# Reshaping a Helical Minibinder for CmpC

A loop tryptophan, flanked by a proline and an arginine, is the most distinctive residue of the site considered here on CmpC, a bicarbonate transport ATP-binding protein. Every structure and outcome below comes from computation, and none from an experiment.

The target sequence, which may be one domain of the protein, is: MTQTISQTNIPTAQAPSRAASAVSRDTPAIEFDNVSCRFISPDGKATIALRNFSMSVARGEFVAIVGPTGCGKSTTLSMITGLLRPTAGSVRVMGQPVNGIDPRIGFVFQNDAVFPWRSVRENVAAGPLFRGQSKDAAYALADQWIKRVGLDKFGSHYPHQLSGGMRKRVALAQTFINGPEILLMDEPFSALDMQTRTLMQDELLQLWSSTSGSVVFVTHDLEEAIALADRVFVLTARPATLKNVYTIDLPRPRVMSEIRYEQRFIDISREIWADLREEVKIG

The starting binder, 89 residues with three helices at the interface, is: DDDDEEEEADIALELFYLALLAFNLMEKIDEDEDDDDEEEKAERERDERLLERAIEFIKELIPKLDEEHFEKIYNFLIEIFAKMDKEKQ

In silico complex, binder last:
Amino acid sequence: MTQTISQTNIPTAQAPSRAASAVSRDTPAIEFDNVSCRFISPDGKATIALRNFSMSVARGEFVAIVGPTGCGKSTTLSMITGLLRPTAGSVRVMGQPVNGIDPRIGFVFQNDAVFPWRSVRENVAAGPLFRGQSKDAAYALADQWIKRVGLDKFGSHYPHQLSGGMRKRVALAQTFINGPEILLMDEPFSALDMQTRTLMQDELLQLWSSTSGSVVFVTHDLEEAIALADRVFVLTARPATLKNVYTIDLPRPRVMSEIRYEQRFIDISREIWADLREEVKIG
Amino acid sequence: DDDDEEEEADIALELFYLALLAFNLMEKIDEDEDDDDEEEKAERERDERLLERAIEFIKELIPKLDEEHFEKIYNFLIEIFAKMDKEKQ
């Protein structure tokens, strides 16, 4: 009984809900239904970011989105948040039309979106505090998460005293503490050196494996996408549309330092790279 | 009652995430000024629209909070913007 308490009974990690849980678990976590999106600049010029894009993400699934630089990968994330409305088609989160930020969604950004004037502990505790937990309860939970991401003893430090990898661990703790059902990640490790990226990729998979959450992971790094995801969505050059979807049949758990040398990984990489290379030549 | 507290907690968490998104967008926009590339100009304009939309959502959610949460969130947002202004000096 004690093991399930630490894993399944985290008082502030349980995802909030907009509505009663009458919706079936078979409902996709995220669904794009024939979505198009265009922007009109101040000078009247129209730019089409997405055209007739469809995608679904199952509950508990880790998907990655790849495509050439500037193809609009981040546009898909902006529509899931509700900050960007489609010009045509529809986007649903947990079976409901997107209407503002869903509290069940957590974010990890390319930039270190931690508040630099607040300590590590204050950053990680912010969500629980805003949700109405007492300071003592929120800080106790934050201390557990700080230890969970390998930053024990750094709770009183400020972001400028941390390495890039350490700041990213703060961002993960700050997000996971709220118990998100869906994680949106926009090139979260791109600014890190190769060795640190590998460690962070392992940490992400370990954190995710302890949840039932779904992930949408945007990256320009094909090998990162294949190593992390259950499925990889390849986008065309802009205007972006879905070129192909690949199921990654590599068994879990995956070890980032070893998986890249597996023959099956190499074969999948070659196959997907052929699709992606065509889109880079167009750009 | 319990239902009201859960709704307030959801709204407060939405505001927390909106504050993070707005902060990220503000930093991103500040880094990309003066670029002549059409593709990078289009991305900056998109980020500016997303920031405006985030601010609109913040404004829509604040009236839904009780006075206690309103004061906490309002002071938090003021602190964010004041800190960003000091960095630009």

That tryptophan, W117 of the target, meets the binder's first and third helices. The first helix also runs past target F107, F109 and P103, while the second lies against target L83 and L84. Each candidate makes two replacements in the running best, initially the starting design, and is compared with it.

## Helices 1 and 2, from F107 to L83

The first candidate changes Y to H at position 17 and E to Q at position 38. Binder Y17 lies against target I101, I105, G106 and F107 and hydrogen-bonds to N178, whereas E38 only grazes target K45. The candidate ranks about level with the running best and is set aside. H17 keeps I101 and F107 and hydrogen-bonds to the I105 backbone, while Q38 has no lasting contact. The bond to N178 thus appears replaceable.

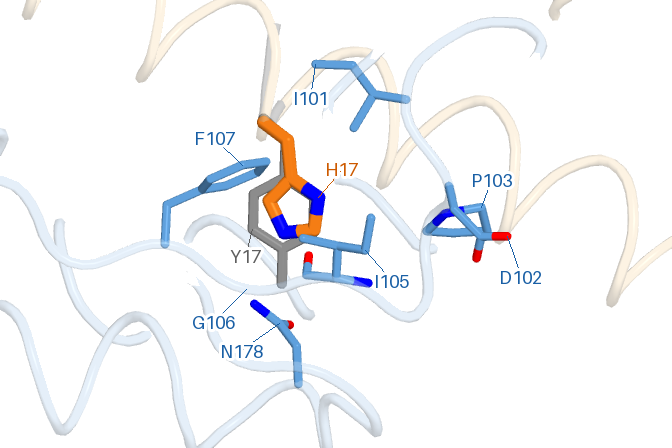
Y to H at position 17 near target I101, F107 and N178, with the old side chain gray, the new one orange and target residues blue. Here and below, any dashes link polar atoms that lie close in one sampled model; the text goes by what most predictions agree on, which may be fewer bonds.

Two leucines are shortened next, L to A at positions 21 and 50. Binder L21 rests on target F107 and F109, and L50 on S78, L83 and L84. The score is essentially unchanged, and the leucines stay. A21 still reaches F109, and A50 still reaches L83 and L84. Binder R46 and R49 pick up target contacts, which may offset the lost nonpolar surface.

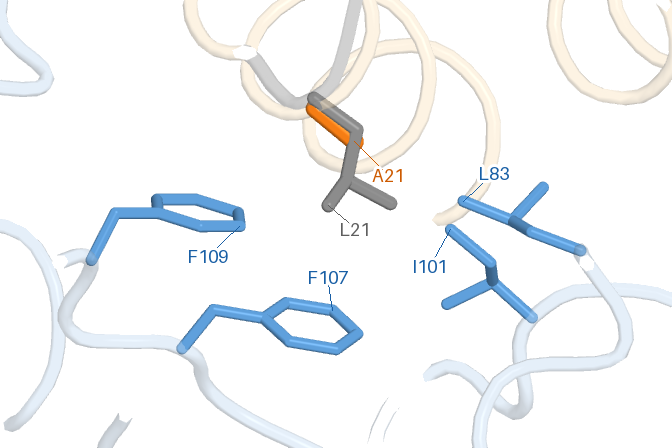
L to A at position 21, with target L83, F107 and F109.

Another candidate combines D to N at position 10, which touches target P103, with N to S at position 24, which touches target F109. It ranks neither better nor worse and is not kept. Both contacts persist, and S24 adds hydrogen bonds to target N111. Binder Y17 loses I101, however, and L21 trades F107 for L83, so gains and losses may cancel.

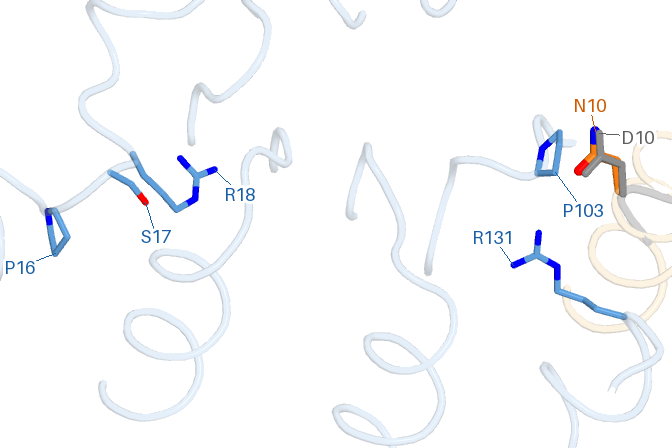
D to N at position 10, with target R18, P103 and R131.

D to L at position 10, again beside target P103, is then paired with R to Y at position 53, where the arginine sits near the like charge of target R85. This candidate underperforms the running best in silico and is dropped. L10 keeps P103 and Y53 settles on target L83 and L84, but binder L13 loses N178 and Y17 loses I101. Despite new contacts on the third helix, the first may be less well seated, and neither replacement can be blamed alone.

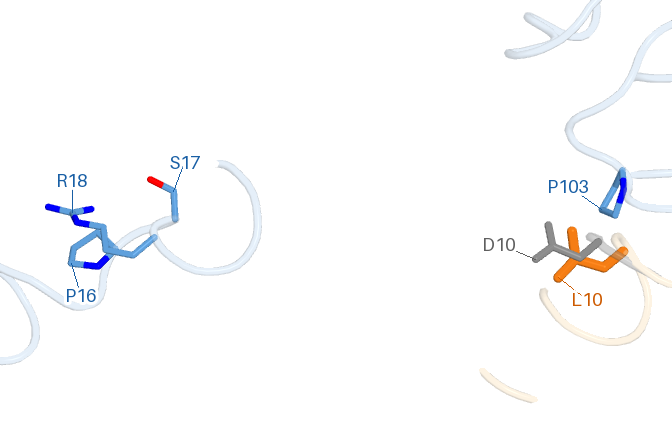
D to L at position 10, with target P16, R18 and P103.

The next replacements are E to L at position 14, which contacts target I101, and L to K at position 50, over target S78, L83 and L84. The pair scores below the running best and is discarded. L14 extends to D102 and P103, though its binder neighbors L13 and Y17 lose contacts there. K50 hydrogen-bonds to S78 but leaves both target leucines. A charged side chain plausibly suits that nonpolar patch poorly, although position 14 may share the cost.

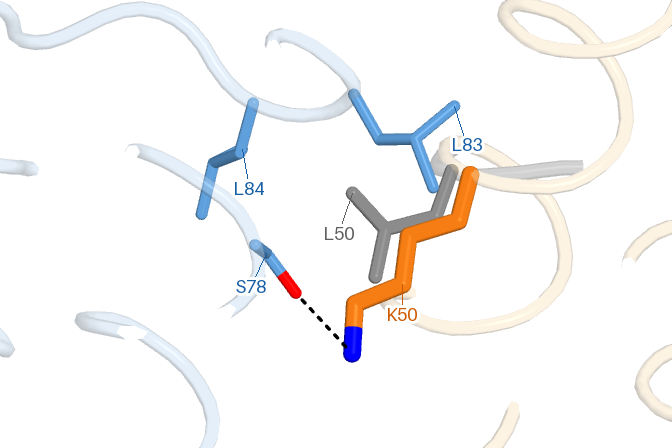
L to K at position 50, with target S78, L83 and L84.

L to V at position 50, on the same patch, accompanies E to N at position 45, which lightly brushes target S41 and P42. The ranking holds steady, so the starting design remains the running best. N45 only skims S41, and V50 retains L83 and L84. Taken with the alanine and lysine results, this suggests that nonpolar character matters more than size at position 50.

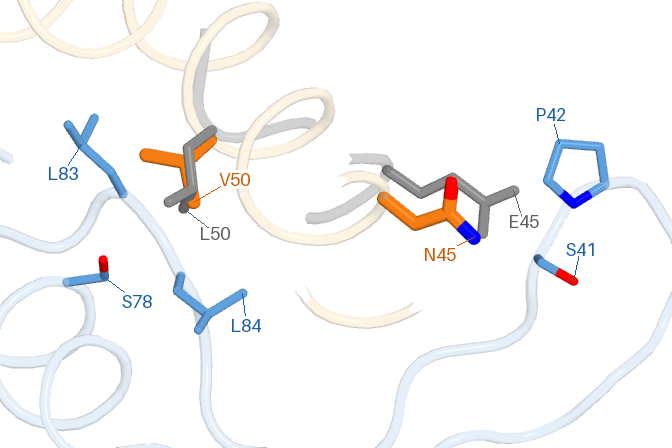
L to V at position 50 and E to N at position 45, with target S41, P42, L83 and L84.

## Around F130, W117 and I101

One candidate introduces E to T at position 27 and K to F at position 72, where neither original residue makes a steady target contact. It scores above the running best, and both replacements are carried forward. F72 lies against L129 and F130 on a target helix, while T27 just reaches target N111. Covering these nonpolar residues with an aromatic ring is the likelier source of the gain, though it is not tested alone.

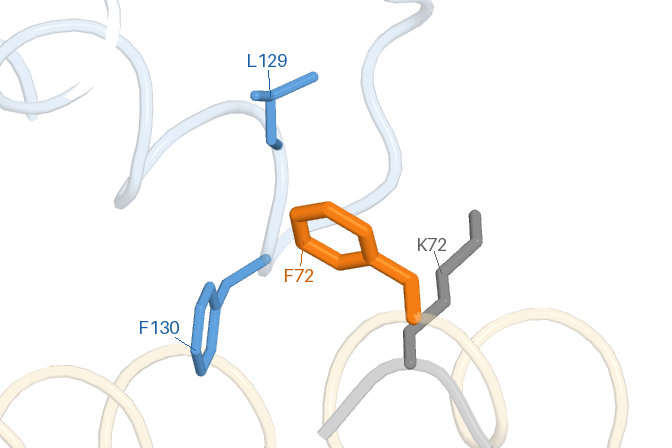
K to F at position 72, with target L129 and F130.

On that design, E to Q at position 14 joins F to W at position 23. Binder E14 touches target I101 and hydrogen-bonds to its backbone, and F23 lies on target F115, P116 and W117. The candidate ranks better and becomes the running best. Q14 preserves its bond and also reaches P103. W23 keeps all of the phenylalanine's partners and adds a hydrogen bond to the target's V114 backbone. Its indole NH offers a donor that phenylalanine lacks, but either replacement could account for the improvement.

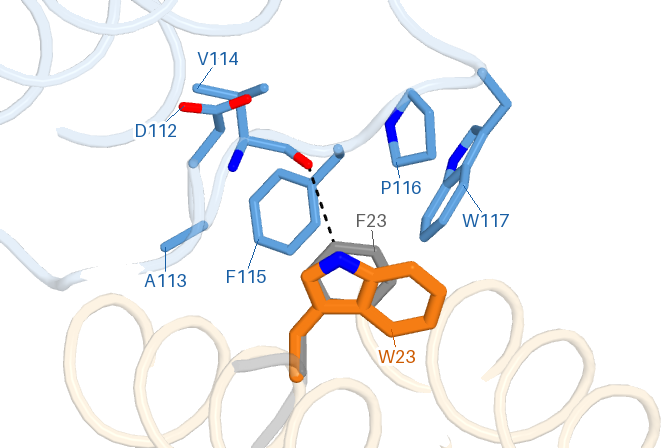
F to W at position 23, with target V114, F115, P116 and W117.

Y to L at position 17 is then tried with I to L at position 80. In the running best, Y17 contacts target I105, G106 and F107 and bonds to N178, while I80 rests on target F115 and W117. The result outperforms its parent in silico, and both leucines are adopted. L80 keeps the same partners. L17 gives up the hydrogen bond and sits among I101, P103 and F107, and binder L21 now also reaches target T81 and L83. A side chain less bulky than tyrosine may let the helix settle more closely, although position 80 could contribute.

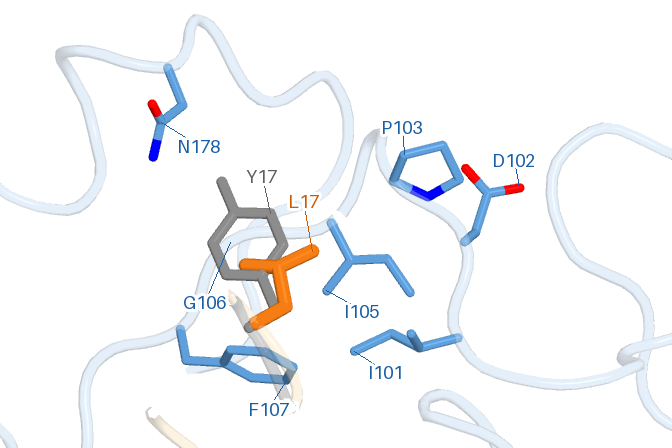
Y to L at position 17, with target I101, P103, F107 and N178.

## Charged margins and nonpolar patches

A further candidate makes A to E at position 42, which has no persistent target contact, and F to Q at position 57, which covers target L83 and G100. It scores on a par with the running best and is not retained. E42 forms a salt bridge with target R238, and Q57 hydrogen-bonds to the G82 backbone. Such polar contacts may yield little net benefit, since water competes for the same groups.

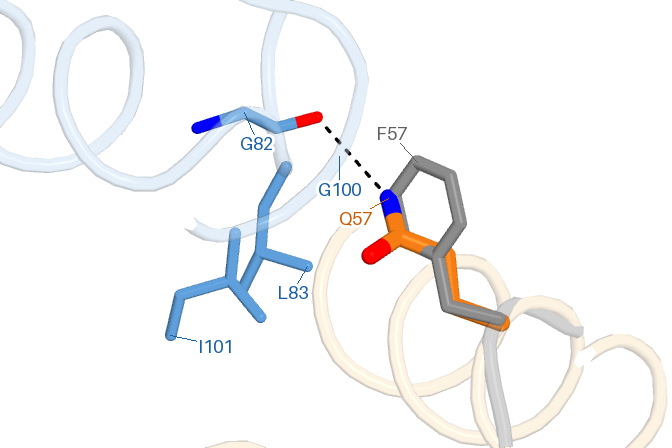
F to Q at position 57, with target G82, L83 and G100.

Early in the first helix, A to E at position 9 comes with D to E at position 10. Binder A9 barely reaches target R131, and D10 touches P103. No clear difference in rank emerges, and neither is adopted. E9 makes a salt bridge with R131 and E10 keeps P103, while binder T27 loses a hydrogen bond it makes to N111 in the running best. An added charge pair again seems to bring little.

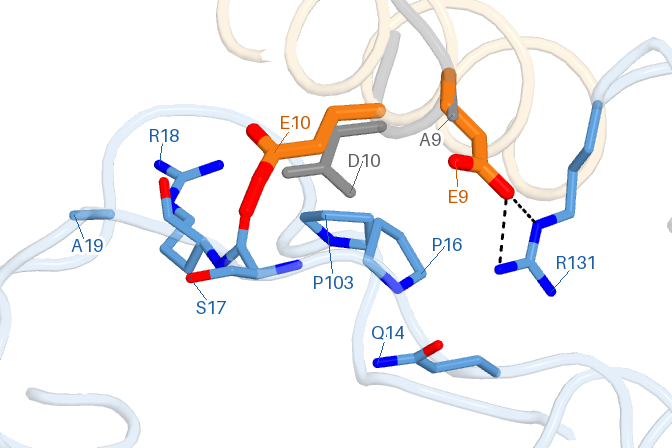
A to E at position 9 and D to E at position 10, with target R18, P103 and R131.

K to I at position 28, which grazes target N111, is coupled with F to V at position 76, whose ring contacts target F115, R118 and F130. This candidate ranks worse and is rejected. I28 remains marginal. V76 keeps F115 and F130 but not R118, while binder L80 loses F115 and T27 its bond to N111. Valine probably underfills the space between the target's rings, though the two replacements are not separated.

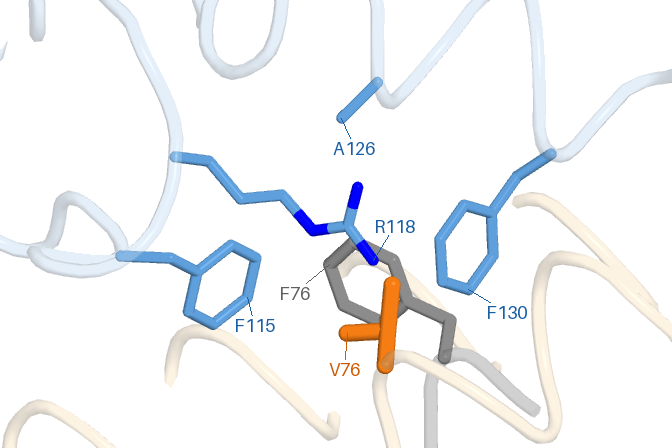
F to V at position 76, with target F115, R118 and F130.

Aspartate enters through L to D at position 13 and F to D at position 57. Binder L13 lies against target P103, R131 and N178, and F57 against L83 and G100. The score stays comparable, leaving the running best in place. D13 keeps P103 and forms salt bridges with target R18 and R131, while D57 scarcely touches L83. The flanking arginines may compensate for the lost nonpolar contact.

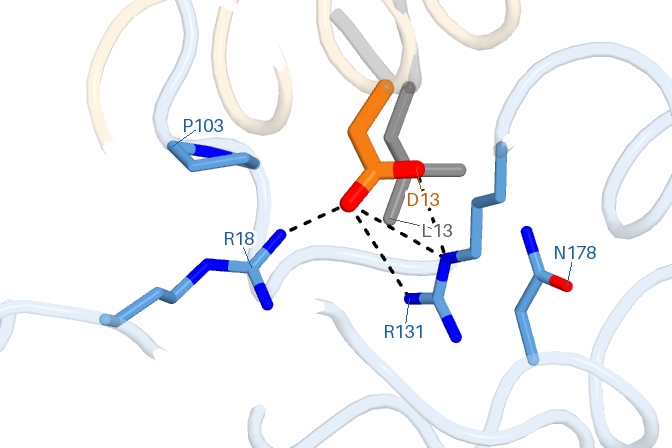
L to D at position 13, with target R18, P103, R131 and N178.

Another pairing is T to L at position 27, which hydrogen-bonds to target N111, and R to N at position 53, which touches target L83 near R85. In silico it matches the running best without displacing it. L27 rests against N111, and N53 bonds to the L83 backbone. Neither the threonine's hydrogen bond nor the repulsion between the arginines appears decisive.

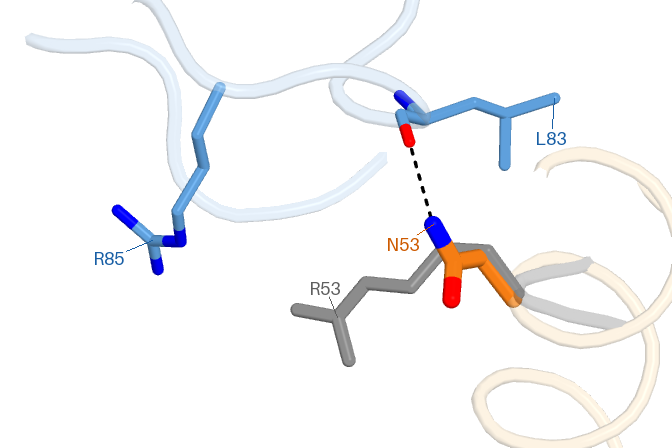
R to N at position 53, with target L83 and R85.

L to M at position 17, among target I101, P103 and F107, is examined with F to Q at position 57, over target L83 and G100. The two designs rank about equally, and the running best stands. M17 keeps I101 and F107 and exchanges P103 for G106, while Q57 makes only glancing contacts. Methionine seems a comparable nonpolar filler, and the ring at position 57 again looks dispensable.

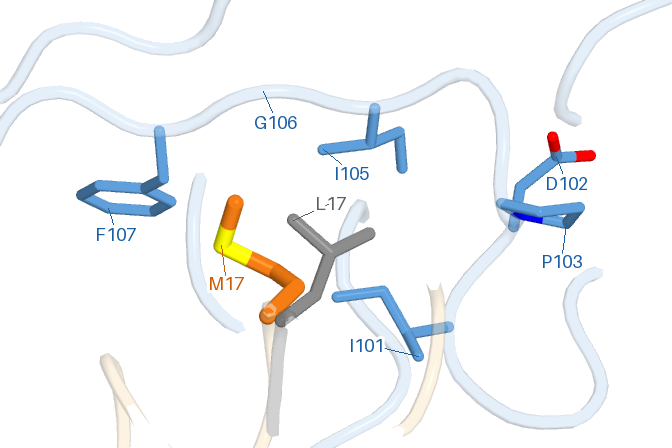
L to M at position 17, with target I101, P103, G106 and F107.

## The interface as a whole

The overall best design carries Q14, L17, W23, T27, F72 and L80. It ranks far better than the start, and its interface is predicted with confidence.

Its sequence is: DDDDEEEEADIALQLFLLALLAWNLMTKIDEDEDDDDEEEKAERERDERLLERAIEFIKELIPKLDEEHFEFIYNFLIELFAKMDKEKQ

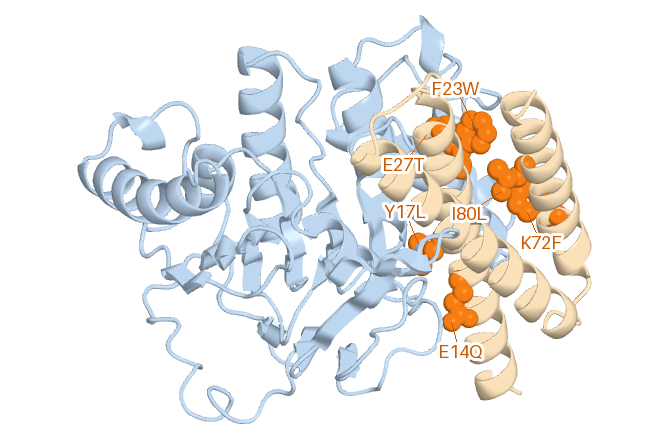
The final complex, with the target pale blue, the binder pale orange and side chains that differ from the start as orange spheres.

The predictions favor broad nonpolar coverage by the first and third helices. On the binder, W23, F76 and L80 gather around target F115 and W117, with a large ring favored at 76 and a ring that can donate a hydrogen bond at 23. Binder F72 covers target L129 and F130, supported on F130 by the unvaried F16 and I73. Position 17 suits leucine or methionine against target I101 and F107, and glutamine at 14 pairs with the I101 backbone. Position 50 needs only a modest nonpolar side chain over target L83 and L84. Because every replacement comes with a partner, these preferences remain inferences.

Binder position 57 tolerates polar residues and position 27 accepts threonine or leucine, while extra salt bridges to target arginines bring no evident gain in predicted binding. The models argue against lysine at 50 combined with leucine at 14, leucine at 10 combined with tyrosine at 53, and shrinking the ring at 76 to valine alongside isoleucine at 28.